# Binder side chains at the cluster loop of a Rieske domain

A histidine at the end of a Cys-Pro-Cys-His motif marks this site on the Rieske 2Fe-2S domain-containing protein from a Nitrospinaceae bacterium. In Rieske proteins, this motif helps hold the iron-sulfur cluster. Every structure and outcome here is computed, and none comes from an experiment.

Target: MPPPPEQKVEKLSIPVNQIPLGSSLVVDLQGSPVIVIHIEEGFAAFSAVCTHLGCIVKWARDEKFFKCPCHAGFFDAKGNVISGPPPEPLHAIPIEVRDETIVFV

Starting design, an 86-residue minibinder: QRFKNVEELIEEIEELEEKGKLSERRLKESKEFKEELKEDKEAAEILLDIIYEMFEDKERFGLPPVSLEESLESFQKFFKYYRKNR

Beside that histidine, H71, the target presents P69 and C70 in the same loop, F65 and F74 on strands, and the charged K58, E63 and K67. The binder faces them with helices 3 and 4. Target residues are labelled as such below, and all others are the binder's. Each mutant is built on the working design, the best so far, and compared with it.

## E53D + E69D

E53, on helix 3, forms a salt bridge with target K67, while E69, on helix 4, has no stable contact. With both shortened, the target is predicted to be engaged about as well as before, and the starting design stays. D53 keeps the bridge, so either acid appears able to reach.

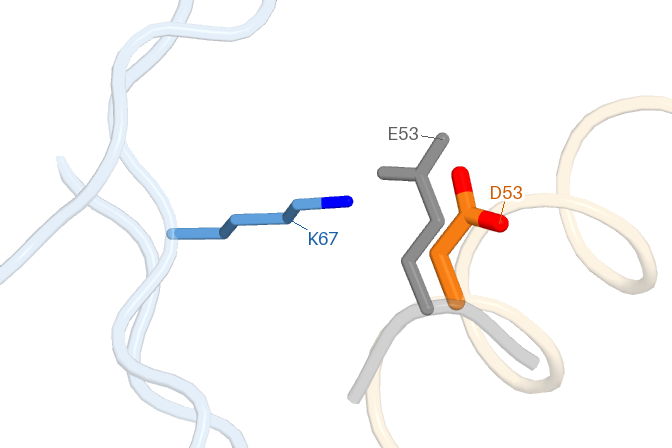
E53D beside target K67, with the old side chain gray, the new one orange and target residues blue. Dashes in these pictures mark polar contacts in a single prediction; the description keeps to bonds found in a majority of the models.

## I50V + Y81W

I50, on helix 3, rests on target F65 and F74, and Y81, on helix 4, on target I82. The predicted effect on binding is strongly positive, and this becomes the working design.

V50 keeps both phenylalanines, while W81 spreads over target K64, F65, D76 and I82. Y82 also gains target F65, though I46 leaves target E63 and F78 leaves target I82. The broad indole plausibly buries more surface, but the two changes are not separated.

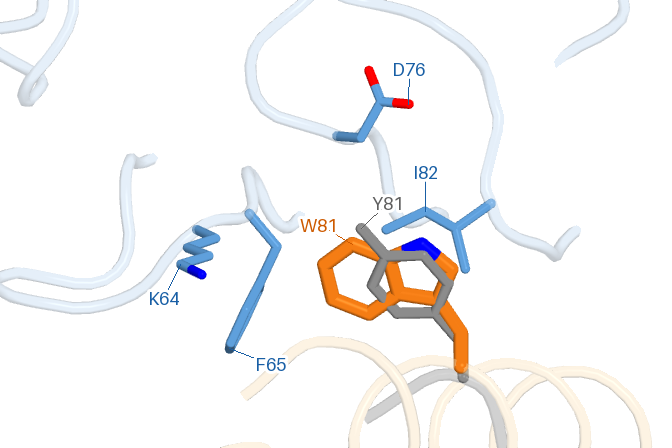
Y81W with target K64, F65, D76 and I82.

## V50W + R60D + V66F + Y82R

V50 sits on target F65 and F74, R60 near the like-charged target K58, and V66, in the loop between the helices, grazes target P69. Y82 hydrogen-bonds to target E63 and lies against it and target F65. When these changes are introduced, predicted binding is greatly weakened.

W50 adds target K67, R82 trades its packing for a salt bridge to target E63, and D60 and F66 hold nothing. M54 loses target F74, suggesting that tryptophan crowds the aromatic patch.

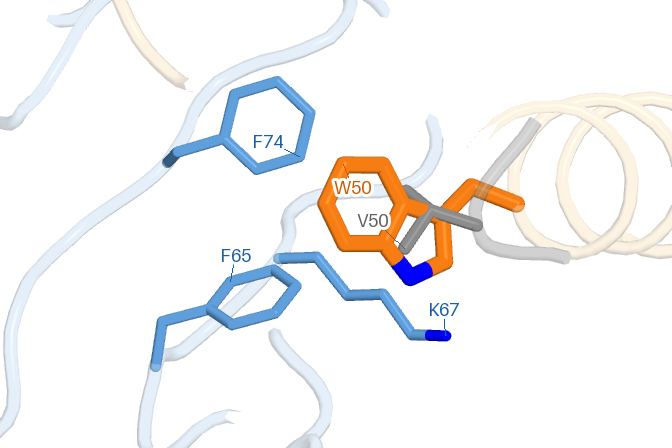
V50W with target F65, K67 and F74.

## K4R + E53D + K58L + V66L

K4 is off the interface, E53 pairs with target K67, and V66 brushes target P69. Binder K58 lies on target P69 and C70 and hydrogen-bonds to the latter's backbone. With these changes in place, the target is predicted to be engaged better, and all four carry forward.

D53 now bridges target K58 as well as K67, L66 reaches target H71, and R60 no longer sits near target K58. L58 keeps the packing without the hydrogen bond. Since E53D was earlier part of a neutral pair, any benefit from it may depend on its companions.

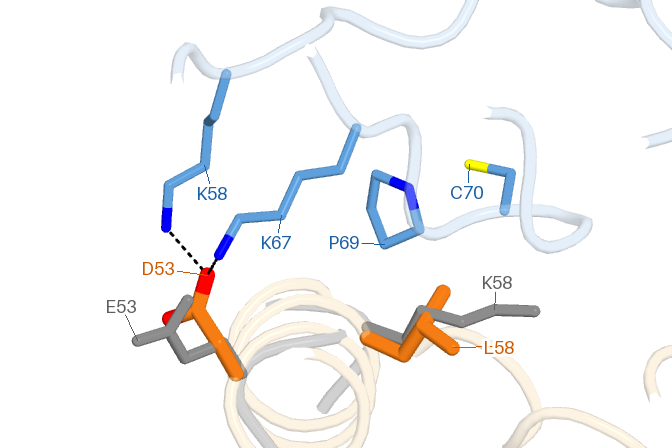
K58L and E53D with target K58, K67, P69 and C70.

## R2H + K41P + L58K + F61M

Of these positions, only L58 has stable contacts, with target P69 and C70. The computed effect on binding is positive, and this mutant becomes the working design.

Binder K58 recovers its hydrogen bond to the target C70 backbone, and M61 lightly touches target P69 and C70, although R60 again nears target K58. Lysine may suit this spot by offering both a hydrocarbon stem and a donor. H2 and P41 touch nothing but could act through the fold.

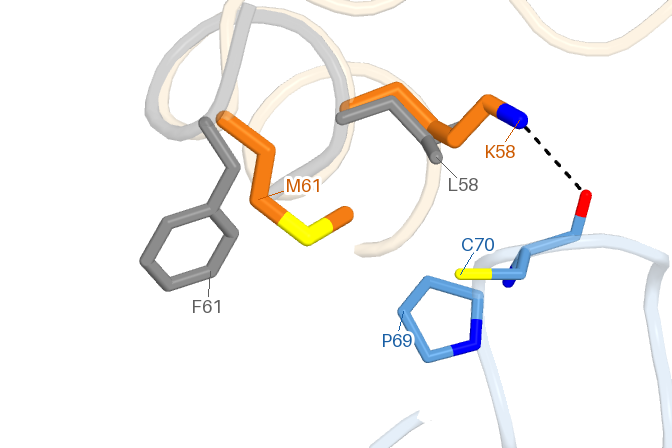
L58K and F61M with target P69 and C70.

## F78N + W81I

F78 covers target F65 and F74, and W81 spans target K64, F65, D76 and I82. When both are replaced, predicted binding is greatly weakened. The mutant has no reliable placement on the target, probably because a small polar group and a branched chain cannot cover what two rings did.

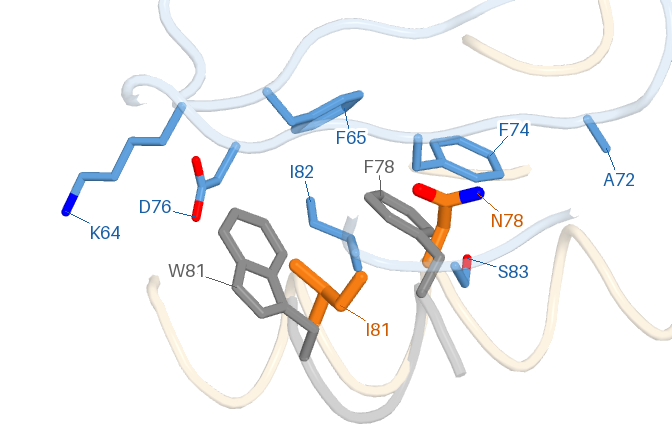
F78N and W81I laid onto the earlier design's pose, with target K64, F65, A72, F74, D76, I82 and S83.

## L66D + K77M + N85A + R86K

L66 leans on target H71 and K77 on target S83. N85 makes a backbone hydrogen bond to target K64, which R86 grazes. With these changes, the target is predicted to be engaged far worse.

D66 and M77 keep their partners, but positions 81, 85 and 86 all lose target K64. Loosening the end of helix 4 and placing an acid against the target loop are both plausible costs.

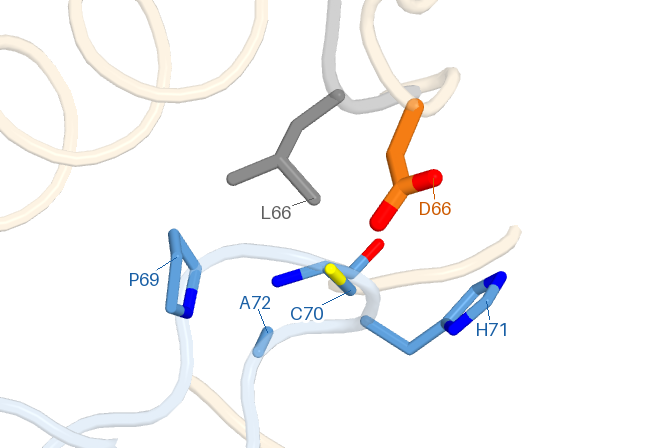
L66D with target P69, C70, H71 and A72.

## D57S + M61L + L66R + R86F

D57 forms a salt bridge with target K58 and lies against it and target P69. M61 skims target P69 and C70, L66 meets target H71, and R86 brushes target K64. The predicted effect on binding is strongly negative. No dependable pose emerges, so blaming the removed acid or the added arginine is conjecture.

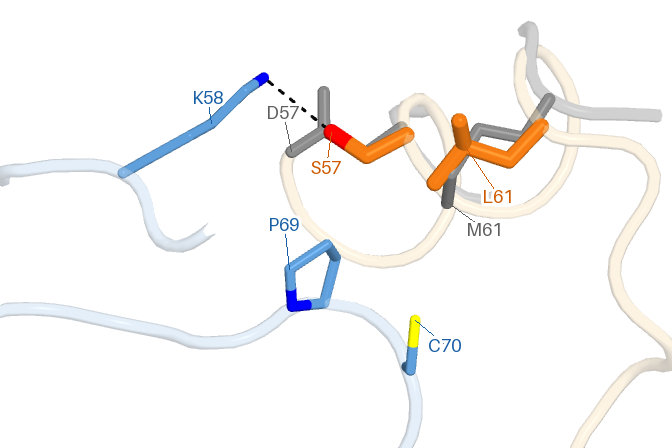
D57S and M61L with target K58, P69 and C70.

## I46Q + V50I + K58P + R60K

I46 grazes target E63, V50 contacts target F65 and F74, binder K58 holds target P69 and C70, and R60 is near target K58. When these changes are introduced, predicted binding is weakened.

Q46 and K60 hold nothing, I50 loses target F74, and P58 shifts to target H71. D57 loses its salt bridge and target P69, as might happen if proline distorts helix 3.

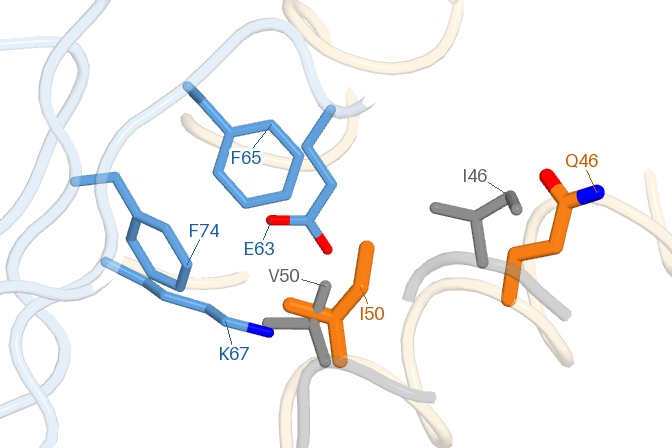
V50I and I46Q with target E63, F65, K67 and F74.

## D53S + K58E + L66R + Y82K

D53 bridges target K58 and K67, binder K58 holds target P69 and C70, L66 meets target H71, and Y82 contacts target E63 and F65. With these replaced, the target is predicted to be engaged far worse.

S53 only hydrogen-bonds to target K67, E58 detaches, and M54 loses target K67 and P69. R66 bonds to the target C70 backbone and K82 pairs with target E63, but these polar links apparently cannot repay the lost packing and bridges.

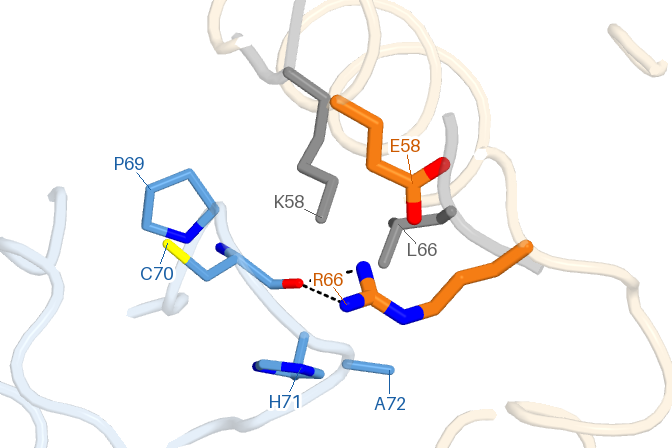
L66R and K58E with target P69, C70, H71 and A72.

## K58I + S71Y + F78V + W81Y

Binder K58 holds target P69 and C70, S71 grazes target A72, F78 covers target F65 and F74, and W81 reaches from target K64 to I82. The computed effect on binding is negative.

Y71 gains target H71 and V78 adds target I82, but I58 keeps only target P69 and Y81 misses target K64. The hydrogen bonds from Y82 and N85 disappear too, suggesting that smaller side chains let helix 4 reseat.

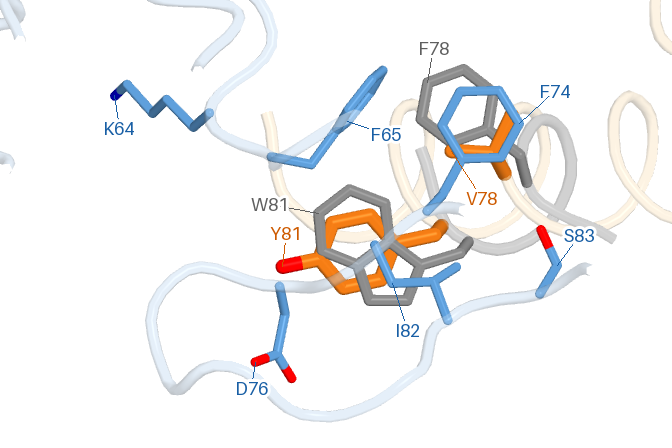
W81Y and F78V with target K64, F65, F74, D76, I82 and S83.

## V50I + D53E + L66V + W81Y

V50 sits on target F65 and F74, D53 bridges target K58 and K67, L66 meets target H71, and W81 spans target K64, F65, D76 and I82. When all four revert to their starting residues, predicted binding is greatly weakened.

I50 keeps its partners, but E53 holds only target K67, V66 merely brushes target P69, and Y81 retreats to target I82. This supports the earlier changes as a group.

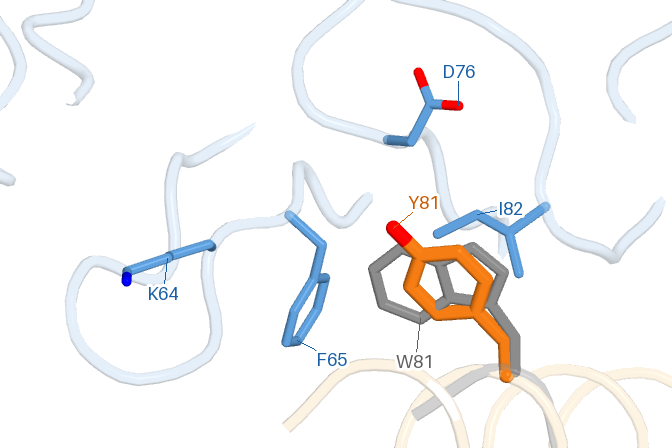
W81Y with target K64, F65, D76 and I82.

## D57E + K77R + Y82F + N85D

D57 contacts target K58 and P69, K77 target S83, Y82 target E63 and F65, and N85 target K64. With these conservative changes, the target is predicted to be engaged worse.

E57 keeps the salt bridge and R77 its packing. F82 lacks the hydroxyl that bonded to target E63 and also leaves target F65, while D85 and W81 lose target K64. The cost may therefore lie toward the end of helix 4.

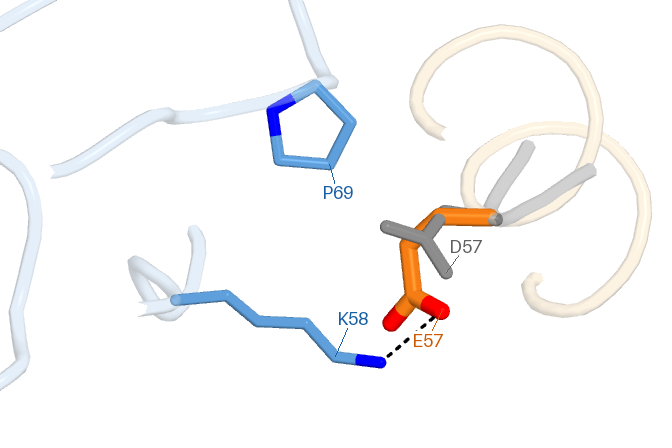
D57E with target K58 and P69.

## D57K + M61F + S74G + F78L

D57 pairs with target K58, M61 skims target P69 and C70, and F78 covers target F65 and F74. S74 hydrogen-bonds to target S83 and the backbones of target A72 and G84. The predicted effect on binding is strongly negative.

The binder shifts, with F61 on target C70 and L78 still on the phenylalanines. K57 detaches, plausibly repelled by target K58, and G74 keeps only a backbone bond to target S83.

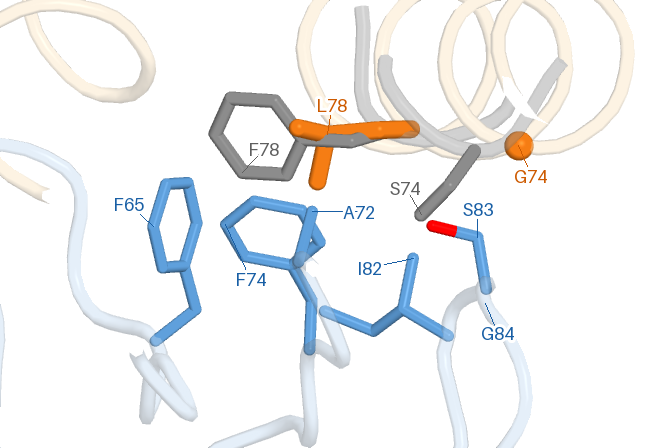
S74G and F78L with target F65, A72, F74, I82, S83 and G84.

## D57I + S74D + F78H + N85S

D57 pairs with target K58, S74 bonds to target A72, S83 and G84, F78 covers target F65 and F74, and N85 holds target K64. When these changes are introduced, predicted binding is greatly weakened. No placement is trustworthy. Aspartate probably fits poorly where serine donated hydrogen bonds, but several anchors change together.

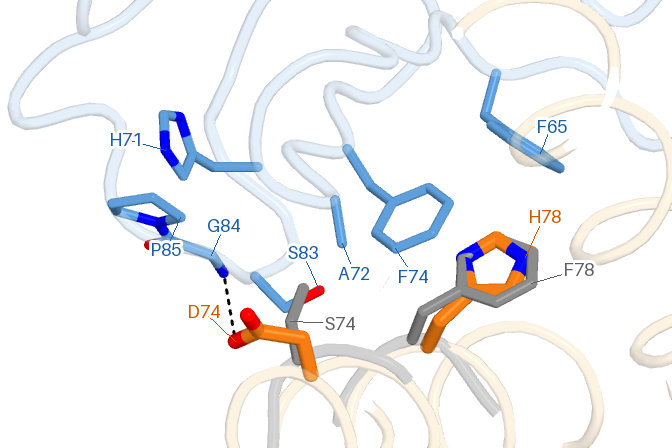
S74D and F78H with target F65, H71, A72, F74, S83, G84 and P85.

## E45K + M61K + F78H + Y82M

E45 has no stable contact, M61 skims target P69 and C70, F78 covers target F65 and F74, and Y82 holds target E63 and F65. With these replaced, the target is predicted to be engaged far worse.

K45, K61 and M82 hold nothing, and W81 and N85 lose target K64. H78 keeps both phenylalanines, though its polar ring probably suits them less well.

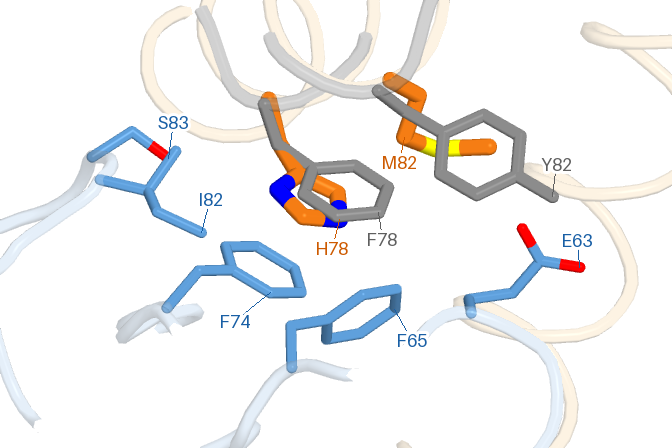
F78H and Y82M with target E63, F65, F74, I82 and S83.

## K58M + L66I + F78I + Y82F

Binder K58 holds target P69 and C70, L66 target H71, F78 target F65 and F74, and Y82 target E63 and F65. The computed effect on binding is negative.

M58 and F82 retain some packing but lose their hydrogen bonds. I66 moves to target P69, I78 adds target I82, and W81 loses target K64 and D76. Hydrophobic contact alone seems insufficient here.

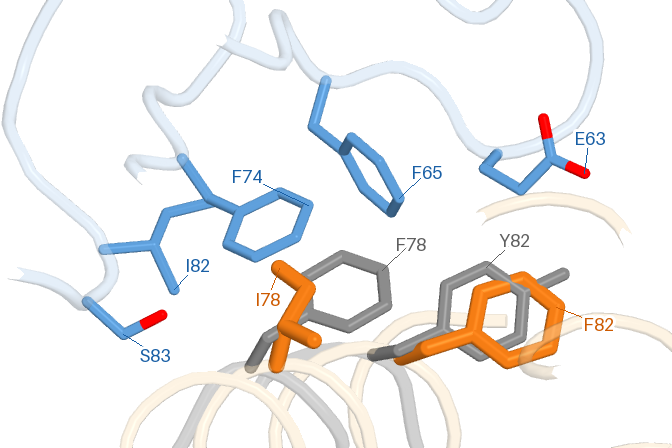
F78I and Y82F with target E63, F65, F74, I82 and S83.

## What the target asks of a binder

The best design comes from the R2H + K41P + L58K + F61M mutant. It has a confidently modelled interface and is predicted to bind far better than the start, from which it differs by R2H + K4R + K41P + I50V + E53D + F61M + V66L + Y81W.

Final design: QHFRNVEELIEEIEELEEKGKLSERRLKESKEFKEELKEDPEAAEILLDVIYDMFEDKERMGLPPLSLEESLESFQKFFKWYRKNR

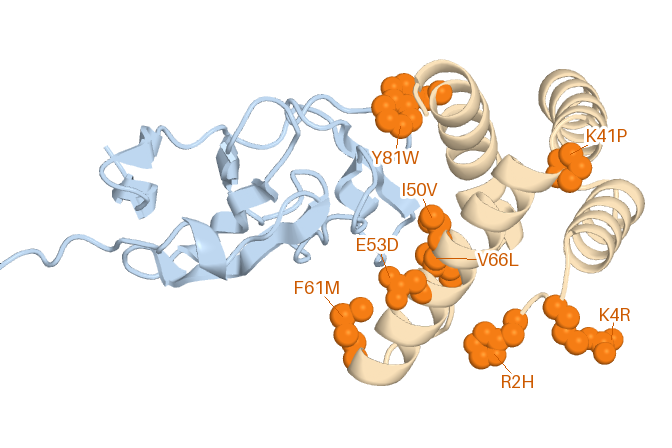
The final complex, target pale blue and binder pale orange, with side chains that differ from the start as orange spheres.

The predictions favor hydrophobic cover over target F65 and F74, supplied by a compact V50, by M54 and F75, and by a phenyl ring at 78. Beside it, they favor tryptophan at 81, reaching target K64 and D76, and tyrosine at 82, bonding to target E63. They also favor aspartates at 53 and 57 facing target K58 and K67, lysine at 58 against target C70, leucine at 66 against target H71, and serine at 74 by target S83. N85 completes the hold on target K64.

Mutants are predicted to fare worse when they shrink 78 or 81, replace Y82 or S74, remove either acid, or put charge at 66, tryptophan at 50 or proline at 58. Because changes always come in groups, these preferences are inferences, best supported where they recur, as at 57, 78, 81 and 82.